How does a binder grip a surface where charged side chains, nonpolar patches and exposed backbone lie side by side? Covering the nonpolar parts releases water, but any polar group buried along the way needs a new partner. That is the problem posed by this site, formed by strands and neighbouring helices on a histidine kinase/HSP90-like ATPase domain-containing protein from a Thermoleophilaceae bacterium.

The target: MPPDARPEARREASPSVALEVPAGAEFEPLVRLVLGGVGARAEMALEDLDDLQLAVERLLAEAASDGRTRLTCDVRPGSVRTRVGPLRADVIATALQGDEPPPEELGLRRVLETVVDSFGVEPDADRVDDNVVVVLEKRVRDA

The starting binder, a nanobody: QVQLQESGGGLVQAGGSLRLSCAASGNTKHVLVTGWYRQAPGKEREFVAAIFTDGDSQYADSVKGRFTISRDNAKNTVYLQMNSLKPEDTAVYYCASNLIVYWGQGTQVTVSS

A model of the two together, with the target as the first chain:
């Protein structure tokens, strides 16, 4: 019997929370507010939420592209996966590939390794060659 | 530091198959995603495929349906199965962990017509 009342839908991140705003420091409080709401929904400890916010703030401060900032949060079993972009690919590559800075300097790679459980870089969904998306994985405390 | 070693490249006729491997060593606990880029002579490096530690995968449109990425977490190894190869797949294939942070040295894939 073919499906008649329920077309085959994509199984992906319908429950994702997304924010898209113009680039600029005046929108950082809105980014923090959205992350706060996601953290509350995911029942993140305040320390873990602060860590996630620091990671996102550093990425935006160092590598945000001109134009628009997109933040996507997916609350998953046991974690929150956050995508931040578009970010300038050359800046991200330099910051993450380079030699480890002196211990007194917290370069982007060290910040990410310290405040999130894992991270990665994806191609930009809009396929702009000079941009990437950074994906952050932060665990939520065991329940 | 993460070190990546590719293997499995070579010469193959159009329509054939190859399997690339990328073995990772070093401190891999922060790595969320590993994948492949490729660069043909005279072209910019382009994304091919990526896989997350939980098995989620992504593909460039040009390879979707022909290439399959997989991983063995116990071996810290990511595989790229390349089927139905075309001459335009000829390139140096680079394994990348966290996609642009750690790179292997590349393995040549040549698809003859």

All structures and binding effects here are computed estimates that only experiments could confirm. Numbering is sequential along each chain rather than by an antibody scheme. Mutations always refer to the nanobody, and the starting sequence is the first running best.

## Design 1

Q: How is predicted binding affected by L99M?

A: Positively. This CDR3 residue touches V121, on a target strand, both before and after. Flexible methionine may fit better, but the contacts don't explain the gain. L99M is carried forward.

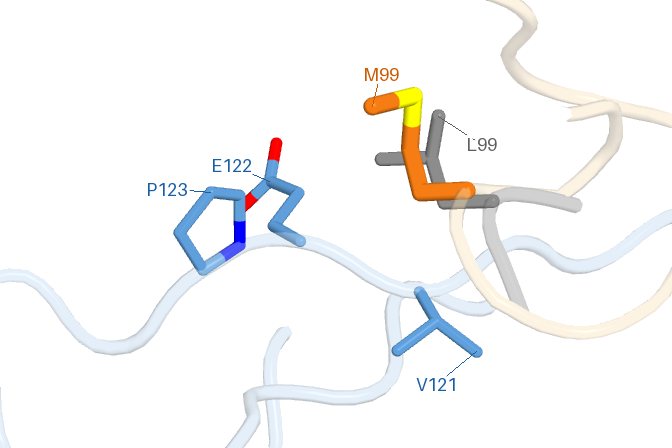
L99M near target V121, E122 and P123, with the old side chain gray, the new one orange and target residues blue. The close-ups each come from a single predicted structure, whose polar contacts are dashed; the text goes by what most predictions agree on, which may be fewer bonds.

## Design 2

Q: Can you tell me whether D56H+I100T improves or worsens predicted binding?

A: It worsens it greatly, leaving no reliable model of the complex. In the running best, CDR2's D56 forms salt bridges with target R76 and R81, while CDR3's I100 rests against target A93 and V121. Losing either the negative charge or the nonpolar surface could be responsible. Both mutations are dropped.

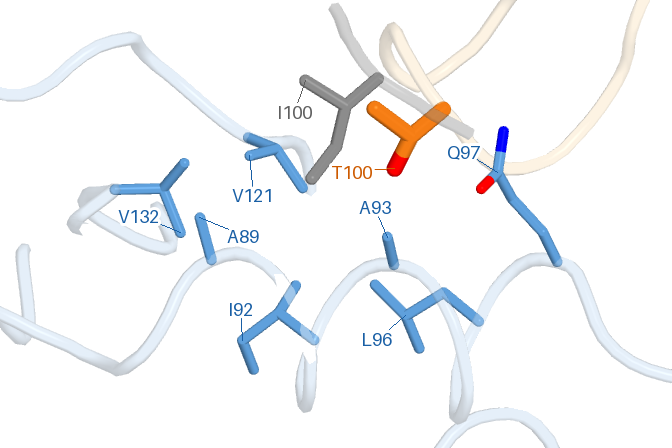
I100T near target A93, Q97 and V121.

## Design 3

Q: Is F52Q+Y102N predicted to gain affinity?

A: No, computed affinity is about unchanged. CDR2's F52 lies against target R81, E122 and V135; glutamine gives up V135 but hydrogen-bonds to the other two, plausibly an even trade. CDR3's Y102 only grazes target R109, so has little to lose. The running best stands.

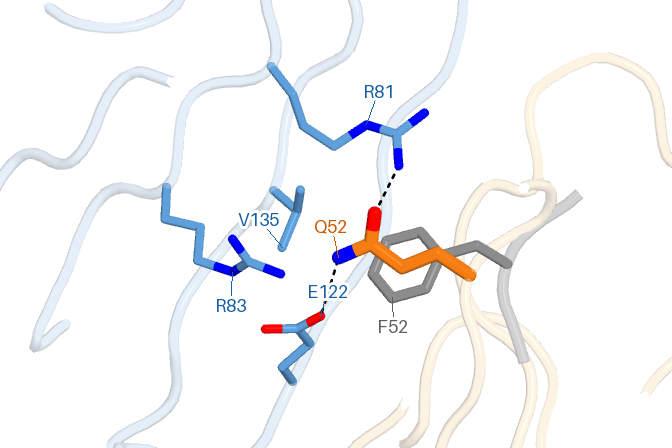
F52Q near target R81, E122 and V135.

## Design 4

Q: Is the target expected to be bound less tightly after L32I+D54T+Y102R?

A: Yes, far less tightly, with no dependable pose. CDR1's L32 nestles against target S118, F119, V135 and E137, and its backbone hydrogen-bonds to that of F119. Isoleucine branches closer to the backbone and may fit poorly, but D54T also removes CDR2 salt bridges to target R76 and R81. Blame can't be assigned, and nothing is kept.

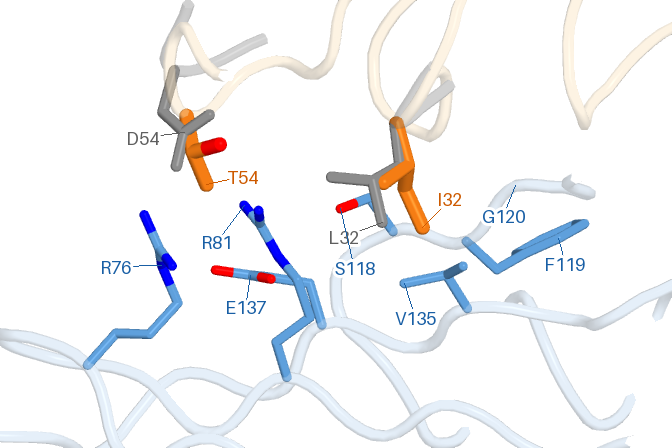
L32I and D54T laid onto the earlier pose, near target R76, R81, F119 and V135.

## Design 5

Q: Does L32K+D56Y retain, exceed or fall short of the running best's predicted binding?

A: It falls far short and can't be placed convincingly. Lysine brings charge to the spot leucine fills beside target F119 and V135, while tyrosine removes an acid facing the target's arginines. Either could be costly, and both are discarded.

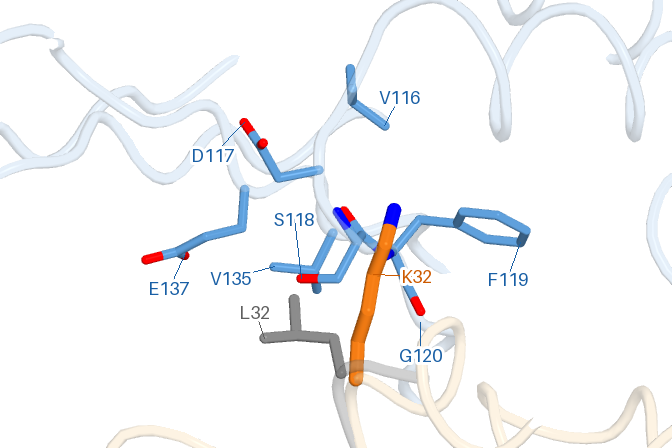
L32K laid onto the earlier pose, near target S118, F119 and V135.

## Design 6

Q: Consider V33I+M99L+I100G. Does it raise, lower or preserve modelled binding?

A: It roughly preserves it. In CDR1, I33 adds target V135 to valine's contact with G120. L99 reaches target E122 and P123 as well as V121. G100 loses isoleucine's nonpolar contacts but keeps the backbone hydrogen bond to target Q97. Gains and losses may cancel, and the running best stays.

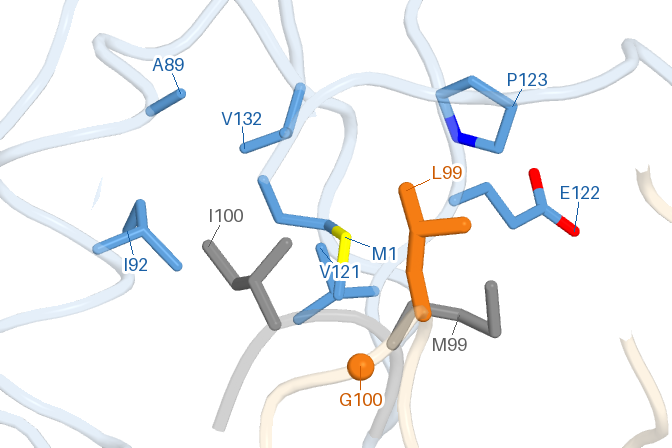
I100G and M99L near target V121, E122 and P123.

## Design 7

Q: How is predicted binding affected by L32K alone?

A: Very negatively; no trustworthy pose remains. This mutation is therefore enough to account for design 5, which tells us little about D56Y. The likely cause is that a charged, flexible chain can't reproduce leucine's fit against target F119 and V135, even with acidic E137 nearby. L32 stays.

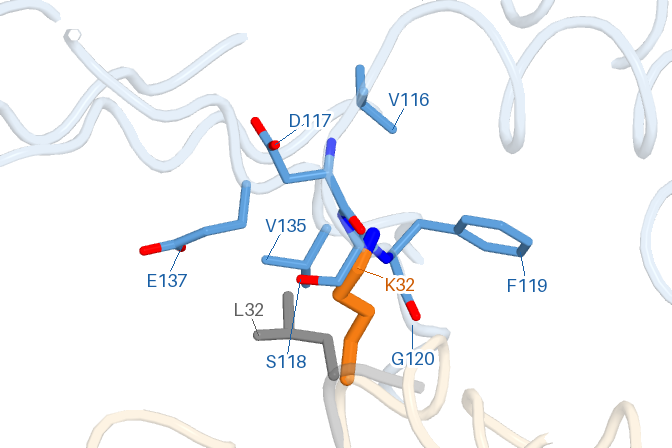
L32K laid onto the earlier pose, near target F119, V135 and E137.

## Design 8

Q: Does L32T+Y102L improve or worsen computed binding?

A: It worsens it sharply, and the binder's placement becomes uncertain. Threonine is shorter and more polar than leucine, so probably covers target F119 and V135 poorly. Y102 contributes little contact here, which makes L32T the likelier cause, though it isn't isolated. Neither is kept.

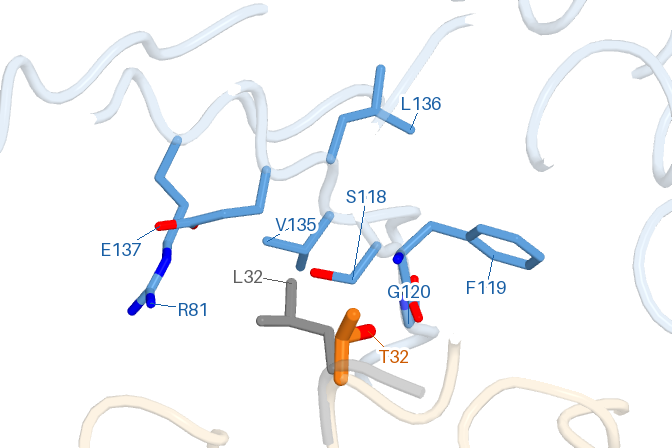
L32T laid onto the earlier pose, near target F119, V135 and E137.

## Design 9

Q: Is F52V+Q58Y a predicted gain in affinity?

A: No, modelled affinity drops steeply, and no credible pose emerges. Valine has neither phenylalanine's reach toward target R81 and E122 nor the hydrogen bonding that glutamine offers in design 3. Tyrosine meanwhile replaces CDR2's Q58, a hydrogen-bond partner of E122. Either may matter, and both are rejected.

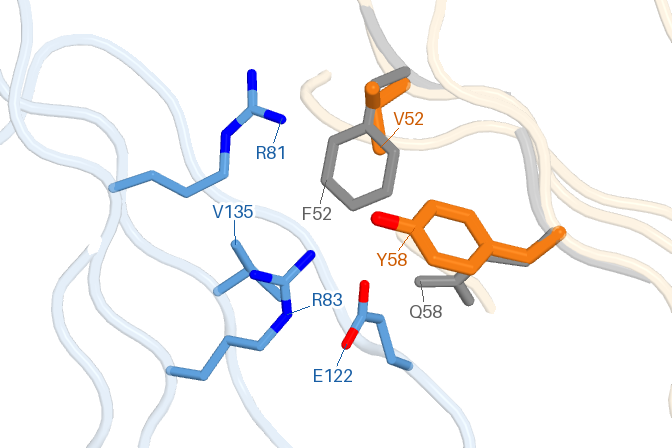
F52V and Q58Y laid onto the earlier pose, near target R81, E122 and V135.

## Design 10

Q: Will the target be bound less tightly after D54E+D56T, by prediction?

A: Yes, much less tightly, with no well-defined complex. Both aspartates pair with target R76 and R81. One is now longer and the other neutral, which suggests that these arginines need both charges, precise placement, or both. The running best is unchanged.

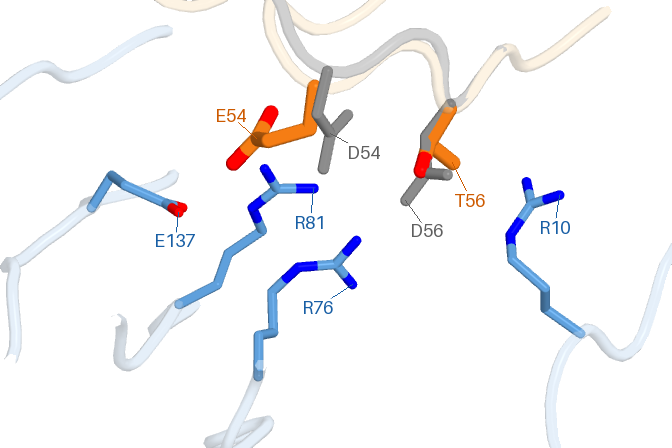
D54E and D56T laid onto the earlier pose, near target R76 and R81.

## Design 11

Q: Does V33I+D56E+I100Y retain, exceed or fall short of the running best's computed binding?

A: It exceeds it. I33 again reaches target V135. E56 keeps the negative charge and a salt bridge to target R81, though not R76. Y100 trades target A93 for V132 while retaining V121 and the backbone bond to Q97. Better nonpolar coverage may help, but no single mutation can be credited. All three are carried forward.

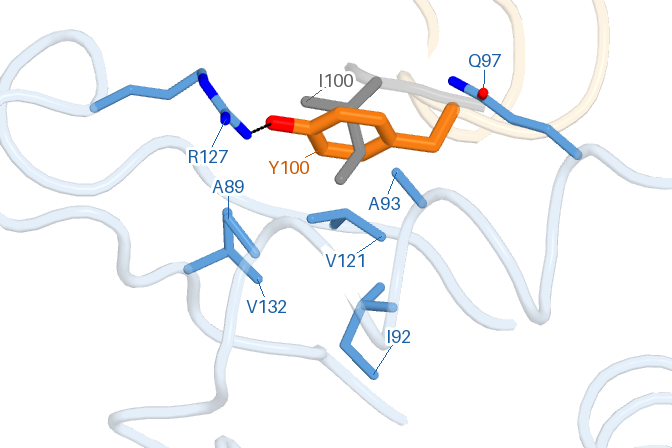
I100Y near target Q97, V121 and V132.

## Design 12

Q: Consider N98F+V101Y. Does it raise, lower or preserve predicted binding?

A: It raises it, and the binder shifts on the target. In CDR3, N98 hydrogen-bonds to the backbone of target F119 and touches G120, whereas F98 leans on V121. Position 101 moves from target L96 to Q97, and Y100 loses its hold on Q97, V121 and V132. Given those losses, the contacts don't readily explain the gain. Both mutations are kept.

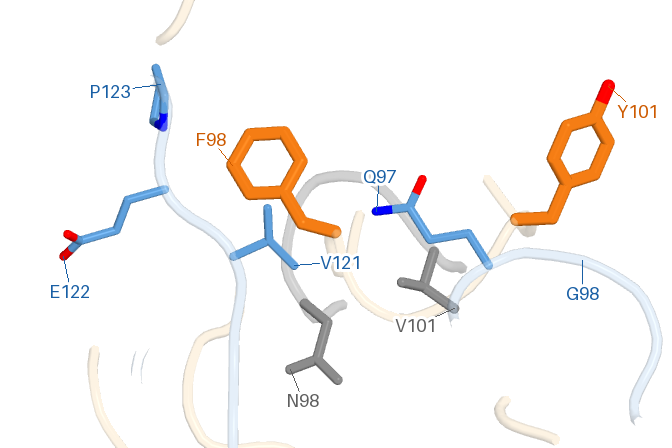
V101Y and N98F near target Q97 and V121, with the old binder laid onto the new pose.

## Design 13

Q: How is modelled binding affected by I33R+Y100L?

A: Very positively. I33 merely rests against target G120, E122 and V135; arginine forms a salt bridge with E122 and hydrogen-bonds to the V121 backbone. Y100 only brushes target Q97, but leucine settles against V121, E122, P123 and V132.

The pose shifts again, bringing in the nanobody's framework: Y37 meets target P123 and V128, and E44 pairs with target R127. Charge pairing, nonpolar fit and the broader footprint may all contribute. This becomes the running best.

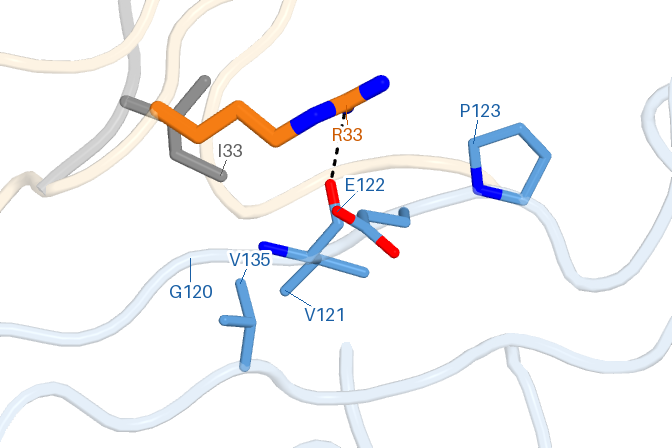
I33R near target V121, E122 and P123.

## Design 14

Q: Can you tell me whether R33V+Y101T improves or worsens expected binding?

A: It worsens it severely, and the pose is no longer reliable. Valine can't make arginine's bonds to target E122 and V121, and threonine removes the ring that now lies against A89 and D90 at a target helix. Earlier designs accommodate V33, so the shifted pose may depend on arginine, on Y101, or on both. Neither mutation is kept.

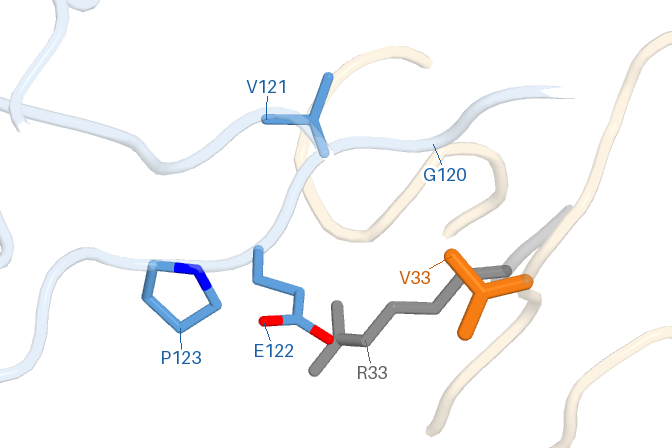
R33V near target V121 and E122.

## Design 15

Q: Is L32G predicted to be a gain-of-affinity mutation?

A: No, it greatly reduces computed affinity. Glycine keeps the backbone hydrogen bond to target F119 but loses leucine's contacts with S118, F119, V135 and E137. The binder's Y102 also lets go of target A93 and T94. Backbone pairing alone seems insufficient, perhaps because leucine both fills this spot and steadies the binder. L32 remains.

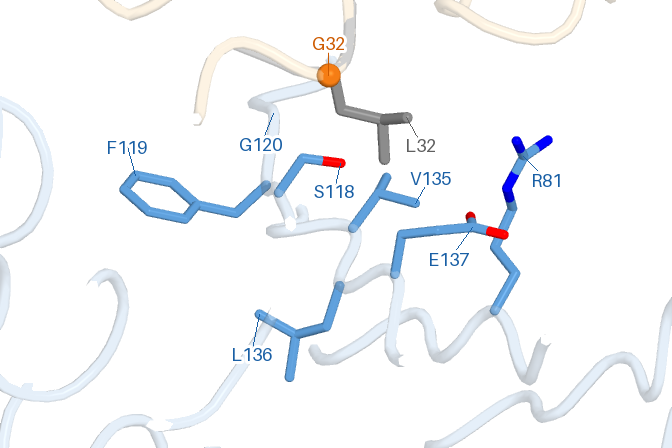
L32G near target F119, V135 and E137.

## Design 16

Q: Is the target predicted to be bound less tightly after R33K+Y101W+Y102K?

A: Yes, far less tightly. K33 keeps the salt bridge to target E122 but not the bond to the V121 backbone. W101 finds new partners, including target A93 and V132, while K102 loses tyrosine's contact with A93 and hydrogen bond to T94. The binder moves, losing the Y37 and E44 contacts and putting its D54 and D61 near target E137 and E8, respectively. Those like charges probably add to the cost. All three mutations are dropped.

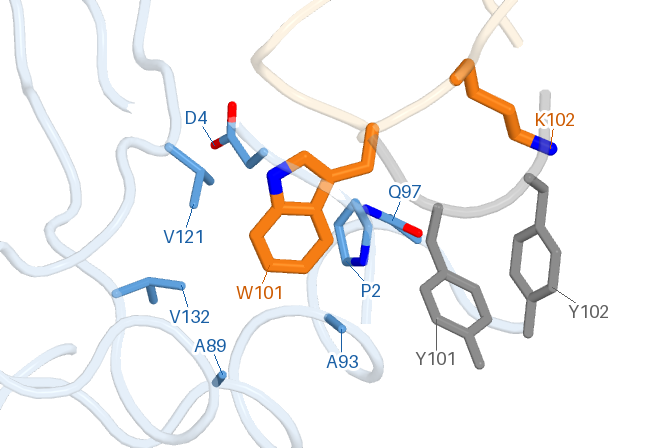
Y101W and Y102K near target A93, Q97 and V132, with the old binder laid onto the new pose.

## Design 17

Q: Does H30R+E56H+F98I retain, exceed or fall short of the running best's modelled binding?

A: It falls far short, with no convincing pose. In the running best, CDR1's H30 touches target E113 and hydrogen-bonds to the backbones of D117 and F119. E56 now pairs with both target arginines, R76 and R81, and F98 spreads across target L96, R109, F119, G120 and V121. Changing any of these could hurt, and none of the mutations is kept.

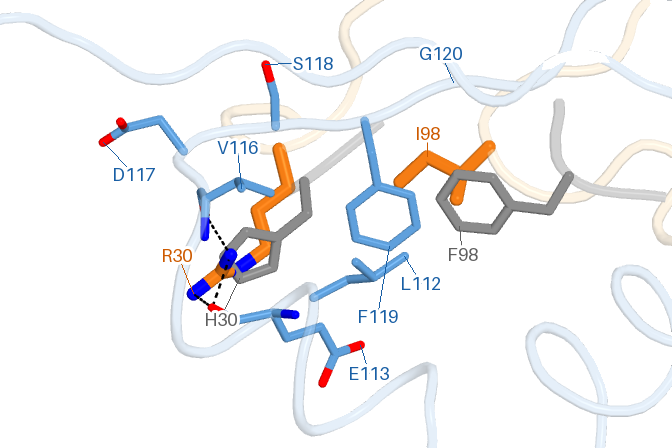
F98I and H30R near target E113, D117 and F119.

## What the predictions favor

Design 13 is the overall best, with a confidently modelled interface and far better predicted binding than the start. It carries V33R+D56E+N98F+L99M+I100L+V101Y.

Its sequence: QVQLQESGGGLVQAGGSLRLSCAASGNTKHVLRTGWYRQAPGKEREFVAAIFTDGESQYADSVKGRFTISRDNAKNTVYLQMNSLKPEDTAVYYCASFMLYYWGQGTQVTVSS

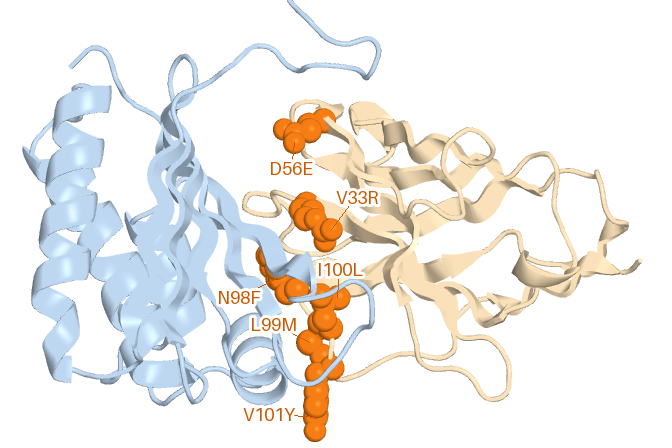
The final complex, with the target pale blue, the binder pale orange and side chains that differ from the start as orange spheres.

The predictions most clearly favor leucine at binder position 32, covering target F119 and V135 while it and H30 bond to the F119 backbone. They also favor acids at 54 and 56 facing target R76 and R81, and arginine at 33 to engage target E122 and the V121 backbone, although these preferences come from combined mutations.

In CDR3, the models favor nonpolar F98, M99 and L100 over the patch around target V121 and the adjoining helix, with tyrosines at 101 and 102 along that helix. Framework Y37 and E44 extend the interface to the target loop bearing R127 and V128. Position 52 appears to accept phenylalanine or glutamine, at least in the early pose.

The predictions argue against charging or shrinking position 32, neutralizing the CDR2 acids, and combinations that dislodge the framework or bring the binder's acids close to the target's.